# Editing an antibody Fv against phosphopantetheine adenylyltransferase

The target is phosphopantetheine adenylyltransferase from Alphaproteobacteria: MEKIGVYPGSFDPIHKGHIDVVNRALRFVDKLYIAVADSPHKNPLFTLNERKDMIDNEFSNSSSIEVVAFDNLLVEFAKSLNAKVIVIGLRVVSDFEYEFQMVGMNRQLNSEIETVFLMADAQRQSISSNFIRDIARLDGDISNFTTDYVSSKLKEKFNN

The starting Fv, numbered sequentially along each chain: VH: QVQLQESGPGLVKPSETLSLTCTVSGGFSGPDFWSWIRQPPGKGLEWIGYIYPSGSTNYNPSLKSRVTISVDTSKKQFSLKLSSVTAADTAVYYCARGKIKGSSLILDIWGQGTMVTVSS VL: QSALTQPASVSGSPGQSITISCTGTSSEFLSSDGVSWYQQHPGKAPKFMIYDASKRASGVSNRFSGSKSGNTASLTISGLQAEDEADYYCSSRLRGNRIAFGGGTKLTVL

Computed backbone of the complex, before any changes:
Amino acid sequence: MEKIGVYPGSFDPIHKGHIDVVNRALRFVDKLYIAVADSPHKNPLFTLNERKDMIDNEFSNSSSIEVVAFDNLLVEFAKSLNAKVIVIGLRVVSDFEYEFQMVGMNRQLNSEIETVFLMADAQRQSISSNFIRDIARLDGDISNFTTDYVSSKLKEKFNN
Amino acid sequence: QVQLQESGPGLVKPSETLSLTCTVSGGFSGPDFWSWIRQPPGKGLEWIGYIYPSGSTNYNPSLKSRVTISVDTSKKQFSLKLSSVTAADTAVYYCARGKIKGSSLILDIWGQGTMVTVSS
Amino acid sequence: QSALTQPASVSGSPGQSITISCTGTSSEFLSSDGVSWYQQHPGKAPKFMIYDASKRASGVSNRFSGSKSGNTASLTISGLQAEDEADYYCSSRLRGNRIAFGGGTKLTVL
């Protein structure tokens, strides 16, 4: 039976911490859906299509990865994909406390889907999309935190 | 590789139940969904609903009260039942394989379609 | 629930480019670009052509291109050929993972 997982997030933009979590998740699942949240009220820097494009650019050569959008409850979306695993990346202890509460709520909504917490590599644990956006807005060097493609998209966004 | 074939009666009397089966050759598992679509003569396409192999369904709200889609994974079949039919339900009925692709719900493989006429 | 509006017909001569529009409300096209296009020749099942507004399905000629701006998606066919004469349907992913089709556009070549 093919084991399907879902890795949800805003990915605004994707960075090396996300990429590390994806690569680690592929040790547990045969197919991973990177599920990009369509939450317009959060005013993301990049449109949904731009965010999906940046993820596709990184993973286009992998048959094990599919990039999709969702706008409903995560557990309902995961169920529609026949997924059994939700992957959550952790950076700090405070992330764990919040995500732990969400696991309890998700189990009440659908007990057949398990949540797996994965820690990014030590040198990538401090990377966040907020940090990358802030540095890029100030014309700082982000080459150590994300890909060349994402860097070029950030430059386009802030140079008009 | 994957092929779909609709089957069922071509003529149904008003007020009765339209019943169709789609038989799938090739893959029938995983995250794919299986959909029914209809097209009245000379008119456009109308999505009826879909089903996952798990049995989870989703229906067009305009038809939901009259439609049931079911699946038999051992036979690689899914079916449509549309109750209380009228002449307005006369159409070509298609089955199709669906996938979530990016932001889209796509129907990438279609059966040839079967004409169903509702007539007294 | 929601209708996607397409022109009833468009026409062009061989070699021209033509564009078919598909307009929805914000509820059909909420921040999602999940628009697909299908081609249907007379007497045949629809053929999947484009997803995510602009991405071509495998085996679809690069003469077919798509775009979306606001609540309007567009299918452009360049280098129009006789075999492009068909009906074209847009489709959208709705809230709740439902599917909607546009009314269809008949393309006539000469």
């Amino acid at each position: 039976m093919e084991k399907i997982g879902v890795y949800p997030g805003s990915f605004d933009p994707i960075h090396k911490g996300h990429i590390d979590v994806v690569n680690r998740a592929l040790r547990f699942v045969d197919k991973l859906y990177i599920a990009v949240a369509d939450s317009p009220h959060k005013n993301p820097l990049f449109t949904l299509n731009e965010r999906k494009d940046m993820i596709d650019n990184e993973f286009s050569n992998s048959s094990s990865i599919e990039v999709v959008a969702f706008d409903n409850l995560l557990v309902e979306f995961a169920k529609s994909l026949n997924a059994k695993v939700i992957v959550i990346g952790l950076r700090v202890v405070s992330d764990f406390e919040y995500e732990f509460q969400m696991v309890g709520m998700n189990r009440q909504l659908n007990s057949e889907i398990e949540t797996v917490f994965l820690m990014a590599d030590a040198q990538r644990q401090s990377i966040s999309s907020n940090f990358i956006r802030d540095i890029a807005r100030l014309d700082g060097d982000i080459s150590n935190f994300t890909t060349d493609y994402v860097s070029s998209k950030l430059k386009e966004k802030f140079n008009n | 590789q994957v092929q779909l074939q609709e089957s069922g009666p071509g003529l149904v009397k008003p007020s009765e139940t339209l019943s169709l089966t789609c038989t799938v050759s090739g893959g029938f598992s995983g995250p794919d969904f299986w959909s029914w679509i209809r097209q009245p003569p000379g008119k456009g396409l109308e999505w009826i609903g879909y089903i996952y192999p798990s049995g989870s369904t989703n229906y067009n709200p305009s038809l939901k009260s009259r439609v049931t889609i079911s699946v038999d994974t051992s036979k690689k079949q899914f079916s449509l039942k549309l109750s209380s039919v009228t002449a307005a339900d006369t159409a070509v009925y298609y089955c199709a394989r669906g996938k979530i692709k990016g932001s889209s719900l796509i129907l990438d493989i279609w059966g040839q379609g079967t004409m169903v006429t509702v007539s007294s | 629930q929601s209708a996607l509006t397409q022109p009833a017909s468009v026409s062009g001569s061989p070699g021209q480019s033509i564009t078919i529009s598909c307009t929805g409300t914000s509820s059909e096209f909420l921040s999602s670009d999940g628009v697909s296009w299908y081609q249907q020749h007379p007497g045949k099942a629809p053929k999947f052509m484009i997803y995510d507004a602009s991405k071509r399905a495998s085996g679809v000629s690069n003469r077919f291109s798509g775009s979306k701006s606001g609540n309007t998606a567009s299918l452009t066919i360049s280098g129009l050929q006789a075999e492009d004469e068909a009906d074209y349907y847009c489709s959208s992913r709705l809230r709740g993972n439902r599917i909607a089709f546009g009314g269809g556009t008949k393309l006539t070549v000469l």

All structures and binding changes here are computed predictions, not measurements.

## Heavy Y52K+I100Y + light D52P

Heavy Y52K+I100Y + light D52P yields a far looser predicted binder than the starting Fv, our first template. In the template, heavy Y52 rests against target S80, heavy I100 meets target V68 and F77, and light D52 forms a salt bridge with target K52. Proline cannot keep that bridge, but the design has no reliable pose and no edit can be singled out.

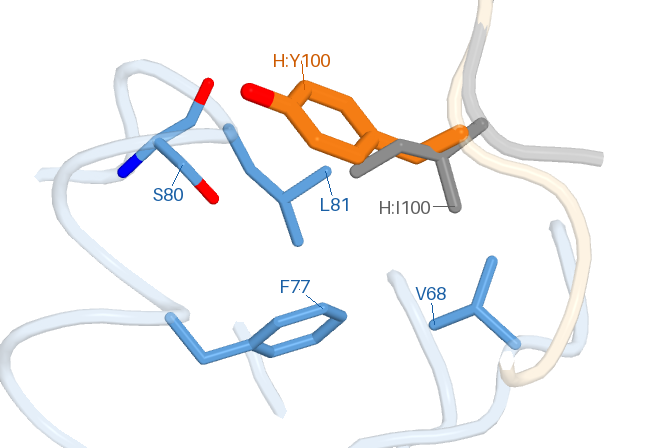
Heavy I100Y overlaid on the template pose, with the old side chain gray, the new one orange, and target V68, F77, S80 and L81 blue. In every panel, a dashed line is a polar contact in that particular model; only those that persist from model to model count as bonds in the text.

## Heavy G102L

In predicted binding, heavy G102L is a large step backward. The glycine makes a backbone-to-backbone hydrogen bond with A69 in a target strand; with leucine, no clear binding mode emerges. Backbone pairing requires a close approach, which probably leaves little room for a side chain.

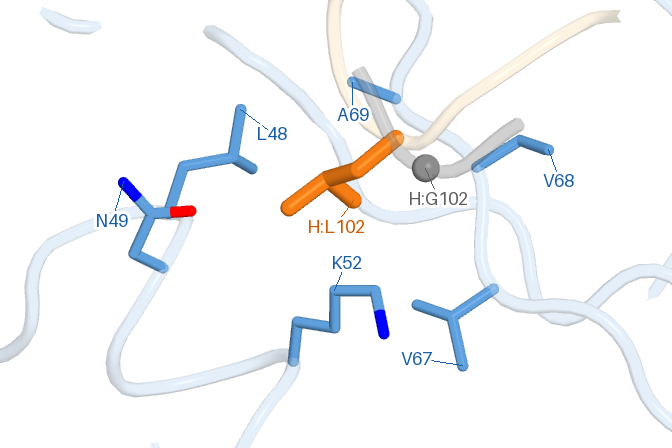
Heavy G102L near target L48, K52, V67 and A69.

## Heavy P31K + light D52T+R93K

With heavy P31K + light D52T+R93K, modelled binding deteriorates sharply. Originally, heavy P31 touches target I4, light D52 pairs with target K52, and light R93 hydrogen-bonds to the target A69 backbone. The new arrangement is uncertain, but adding charge beside a nonpolar residue and removing a salt bridge could both hurt.

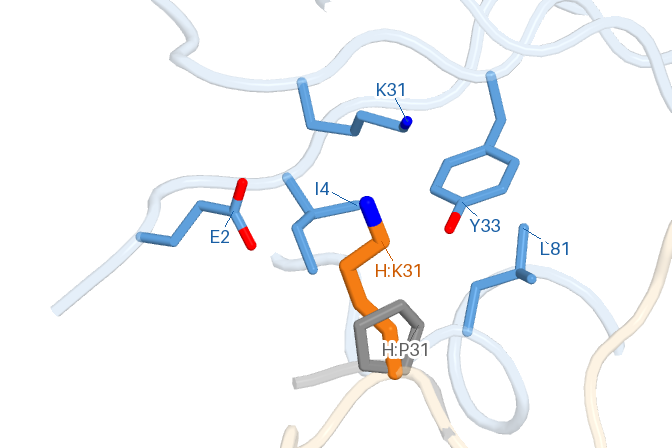
Heavy P31K on the template pose, near target I4, Y33 and L81.

## Heavy G30T+K101N + light S31T

This design carries heavy G30T+K101N + light S31T, and its predicted affinity falls steeply. In the template, heavy G30 grazes target N82, heavy K101 forms a salt bridge with target E66, and light S31 hydrogen-bonds to target D38 beside P40. Losing the lysine's charge is a plausible cause, though there is no dependable pose to check.

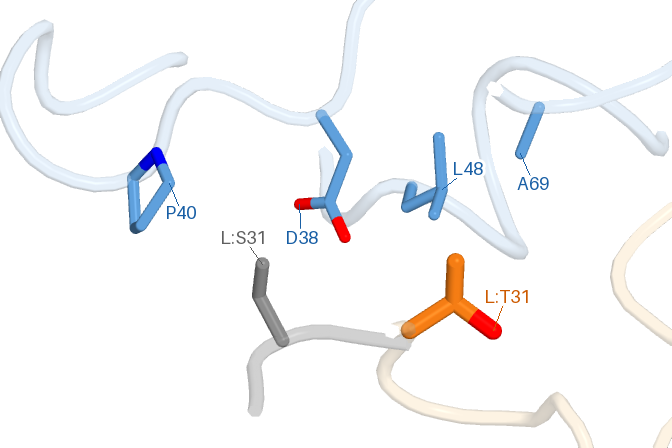
Light S31T on the template pose, near target D38 and P40.

## Heavy Y52T

Heavy Y52T yields a tighter predicted binder and becomes the template. Threonine keeps tyrosine's contact with S80 in a target helix, and heavy F33 now packs there too. The smaller side chain may let the neighbouring loop settle closer to this helix.

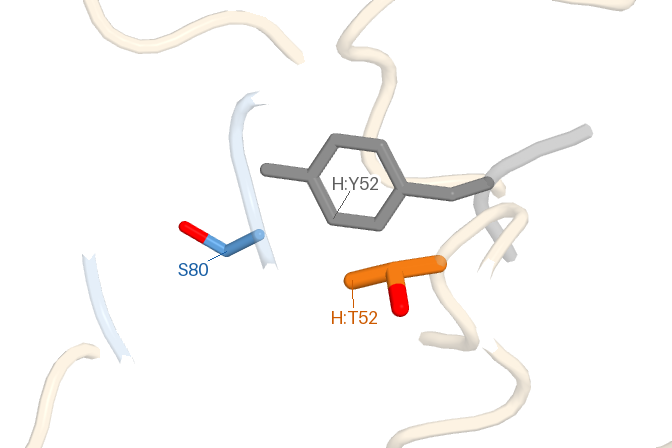
Heavy Y52T beside target S80.

## Light R95L

In computed binding, light R95L is a major setback. The arginine only brushes target P40 and D71, yet the leucine design cannot be placed reliably. Such faint contacts do not explain the loss, although a positive charge may be useful near target D71.

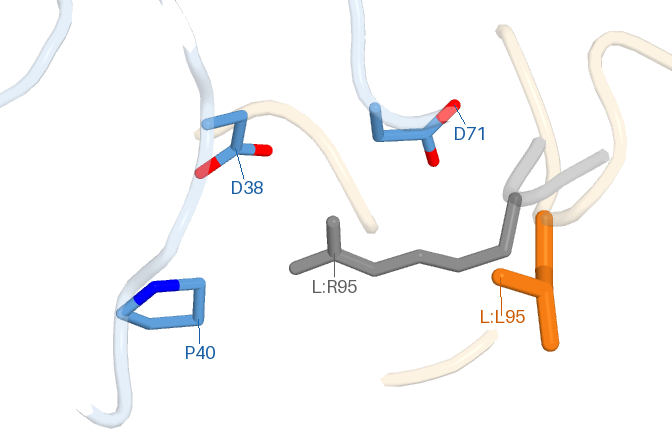
Light R95L on the template pose, near target D38, P40 and D71.

## Heavy W34Y

With heavy W34Y, predicted binding holds about steady. Neither aromatic residue makes a lasting target contact. Elsewhere, heavy I100 gains contact with target L81 while heavy F33 loses target S80, perhaps an even trade. The template keeps tryptophan.

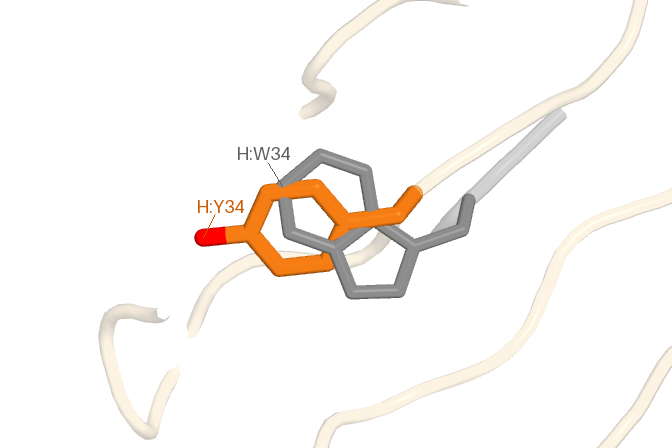
Heavy W34Y, with no target residue close enough to draw.

## Light S31L+D33S+R95D

For light S31L+D33S+R95D, expected affinity drops far below the template's. Beforehand, light S31 has a backbone hydrogen bond to target D38, light D33 hydrogen-bonds and packs with target N49, and light R95 skims target P40 and D71. No convincing pose remains. Possible causes include a disturbed bond to target N49 and repulsion between the new aspartate and target D71.

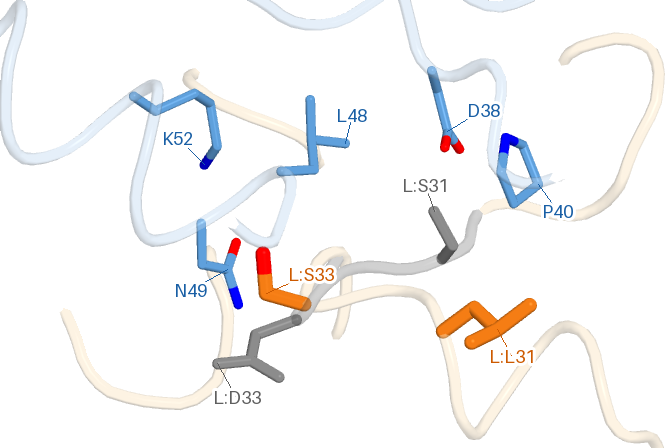
Light S31L+D33S on the template pose, near target D38, P40 and N49.

## Heavy I100V + light D33L+R95K

Heavy I100V + light D33L+R95K yields a much looser modelled binder, with no settled pose. Valine shortens the side chain lying against target V68 and F77, and leucine's side chain cannot hydrogen-bond to target N49. Lysine preserves the charge near target D71, but the three effects cannot be separated.

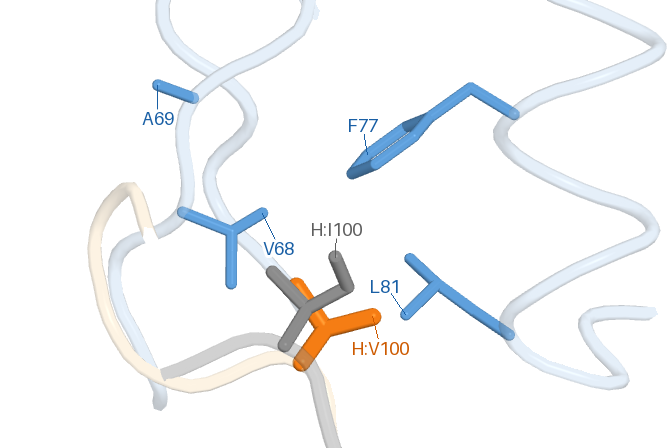
Heavy I100V near target V68, A69, F77 and L81.

## Heavy S56R+I100V+G102K

In predicted binding, heavy S56R+I100V+G102K is a long step backward. In the template, heavy S56 grazes target K79, heavy I100 contacts target V68 and F77, and heavy G102 pairs with the target A69 backbone. The new pose is unresolved. Lysine may crowd the strand as leucine seems to, though the other edits could contribute.

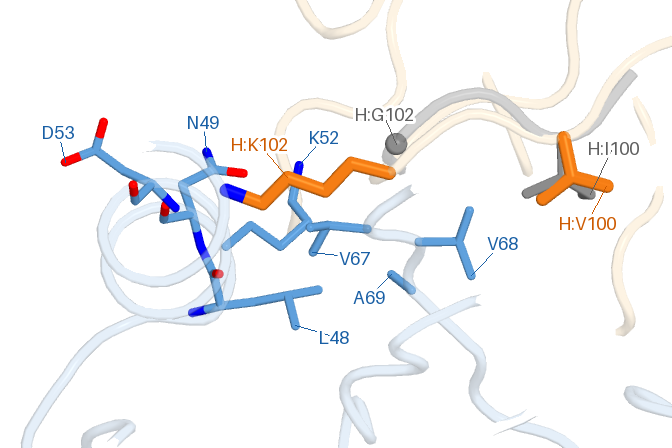
Heavy I100V+G102K on the template pose, near target K52, V67, V68 and A69.

## Heavy G102N+S103T + light R93M

With heavy G102N+S103T + light R93M, computed binding deteriorates greatly. All three original residues make hydrogen bonds: heavy G102 and light R93 to the target A69 backbone, and heavy S103 to target K52. Changing both partners of target A69 may be why no reliable pose appears.

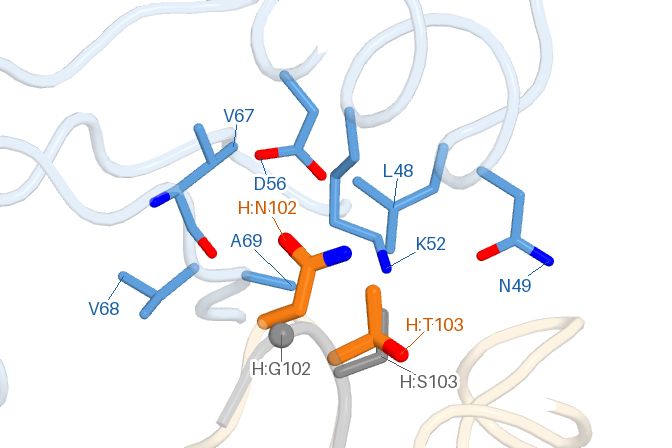
Heavy G102N+S103T on the template pose, near target K52, D56 and A69.

## Light G96D

The design with light G96D has lower predicted affinity. Glycine just reaches target D71, whereas aspartate holds no steady contact. Heavy F33 also loses target S80, and light L30 loses target D38. The added negative charge may push the loop away from this acidic patch.

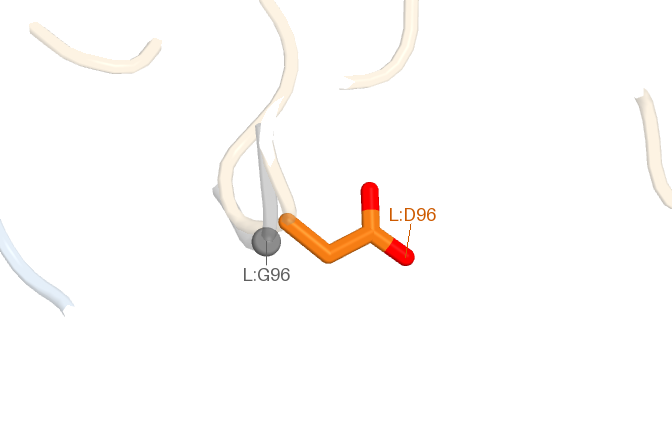
Light G96D, with no target residue near enough to show.

## Heavy W34Y+I100L+L107S

Heavy W34Y+I100L+L107S yields a tighter predicted binder, and all three edits enter the template. Heavy L100 keeps the contact with target F77 but gives up target V68. Heavy positions 34 and 107 have no steady target contact before or after.

The gains appear elsewhere: heavy S56 meets target S80, heavy G102 adds a backbone-to-backbone hydrogen bond with target V67, and light G96 gains a backbone hydrogen bond to target D71. This suggests that the loops seat better. Heavy W34Y alone is about neutral, so the benefit likely needs at least one of the other edits.

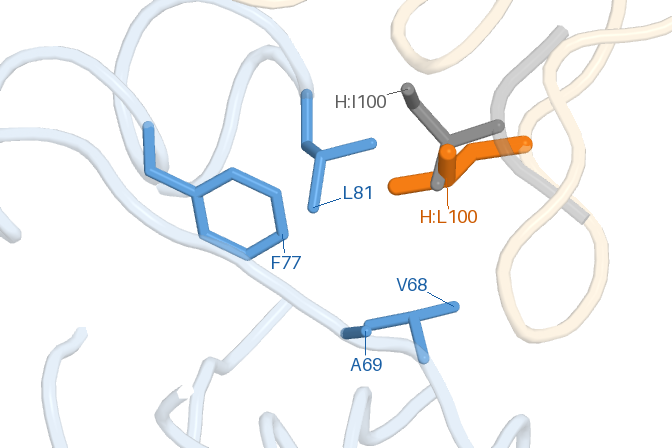
Heavy I100L near target V68, A69, F77 and L81.

## Light R95Y

In modelled binding, light R95Y is a step backward. In the current template, the arginine forms salt bridges with target D38 and D71. Tyrosine only lies against D71, and heavy S54 loses its packing with target K79. Together with light R95L, this suggests that bulk cannot replace the positive charge.

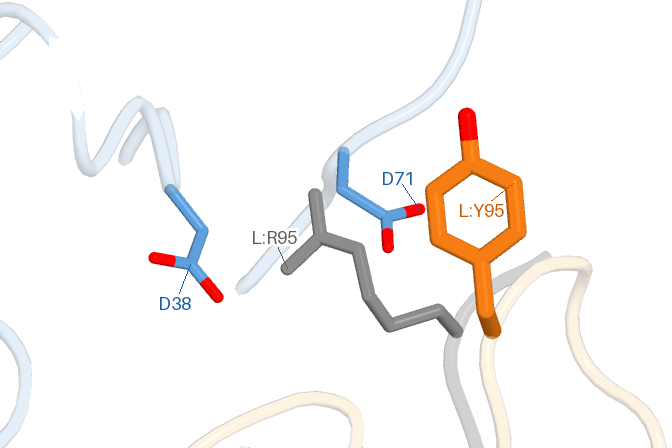
Light R95Y beside target D38 and D71.

## Light S32G+D33N+R93M

With light S32G+D33N+R93M, predicted binding deteriorates severely. In the template, light S32 brushes target N49, light D33 hydrogen-bonds to it, and light R93 bonds to the target A69 backbone. Methionine lacks arginine's side-chain donors and glycine may loosen its loop, but without a trustworthy pose the cause stays open.

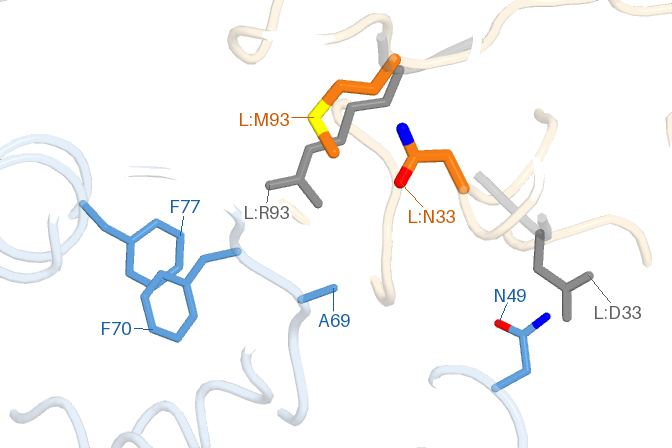
Light D33N+R93M on the template pose, near target N49, A69, F70 and F77.

## Heavy P31T+T52S + light R93G

For heavy P31T+T52S + light R93G, computed affinity is greatly reduced. Before the edits, heavy P31 nestles against target I4, Y33 and L81, heavy T52 touches target S80, and light R93 bonds to the target A69 backbone. No clear pose results, perhaps because the edits weaken packing while also removing the arginine's hydrogen bond.

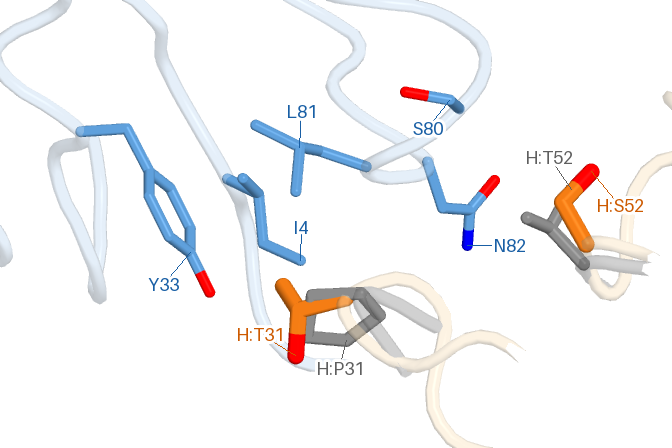
Heavy P31T+T52S on the template pose, near target I4, Y33, S80 and L81.

## The resulting Fv

The best design carries heavy W34Y+Y52T+I100L+L107S and an unchanged light chain. It is predicted to bind far better than the starting Fv, with a confidently modelled interface.

Its sequence: VH: QVQLQESGPGLVKPSETLSLTCTVSGGFSGPDFYSWIRQPPGKGLEWIGYITPSGSTNYNPSLKSRVTISVDTSKKQFSLKLSSVTAADTAVYYCARGKLKGSSLISDIWGQGTMVTVSS VL: QSALTQPASVSGSPGQSITISCTGTSSEFLSSDGVSWYQQHPGKAPKFMIYDASKRASGVSNRFSGSKSGNTASLTISGLQAEDEADYYCSSRLRGNRIAFGGGTKLTVL

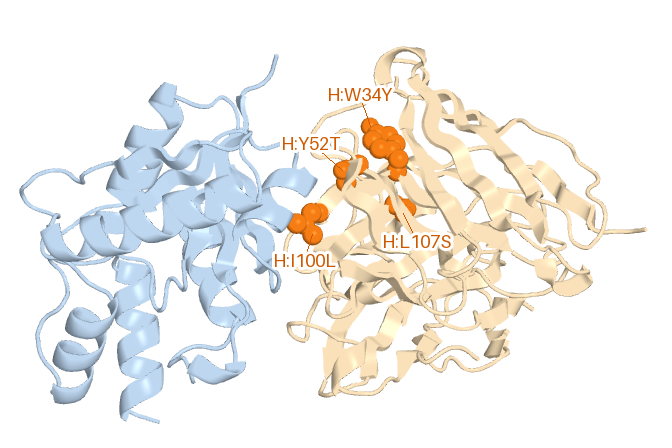
The final complex, with the target pale blue, the binder pale orange, and side chains that differ from the start as orange spheres.

## What this target wants from a binder

The predictions favor glycine at heavy 102, where the backbone pairs with target V67 and A69. Beside that strand, they favor nonpolar packing, with heavy L100 on target F77 and heavy P31 on target I4, Y33 and L81. At target S80, compact threonine suits heavy 52 better than tyrosine, with heavy F33 and S56 alongside and heavy S54 bonding to the target K79 backbone.

The favored design also matches charges: light R95 with target D38 and D71, light D52 with target K52, light K55 with target D56, and heavy K101 with target E66. Polar residues add hydrogen bonds, from light S31, D33 and R93 to target D38, N49 and A69 respectively, and from heavy S103 to target K52.

Single edits argue against bulk at heavy 102, an uncharged residue at light 95, and an acid at light 96. Every design that alters light D33, D52 or R93 is also predicted to bind far worse, so these are best kept, although that evidence comes only from combined edits.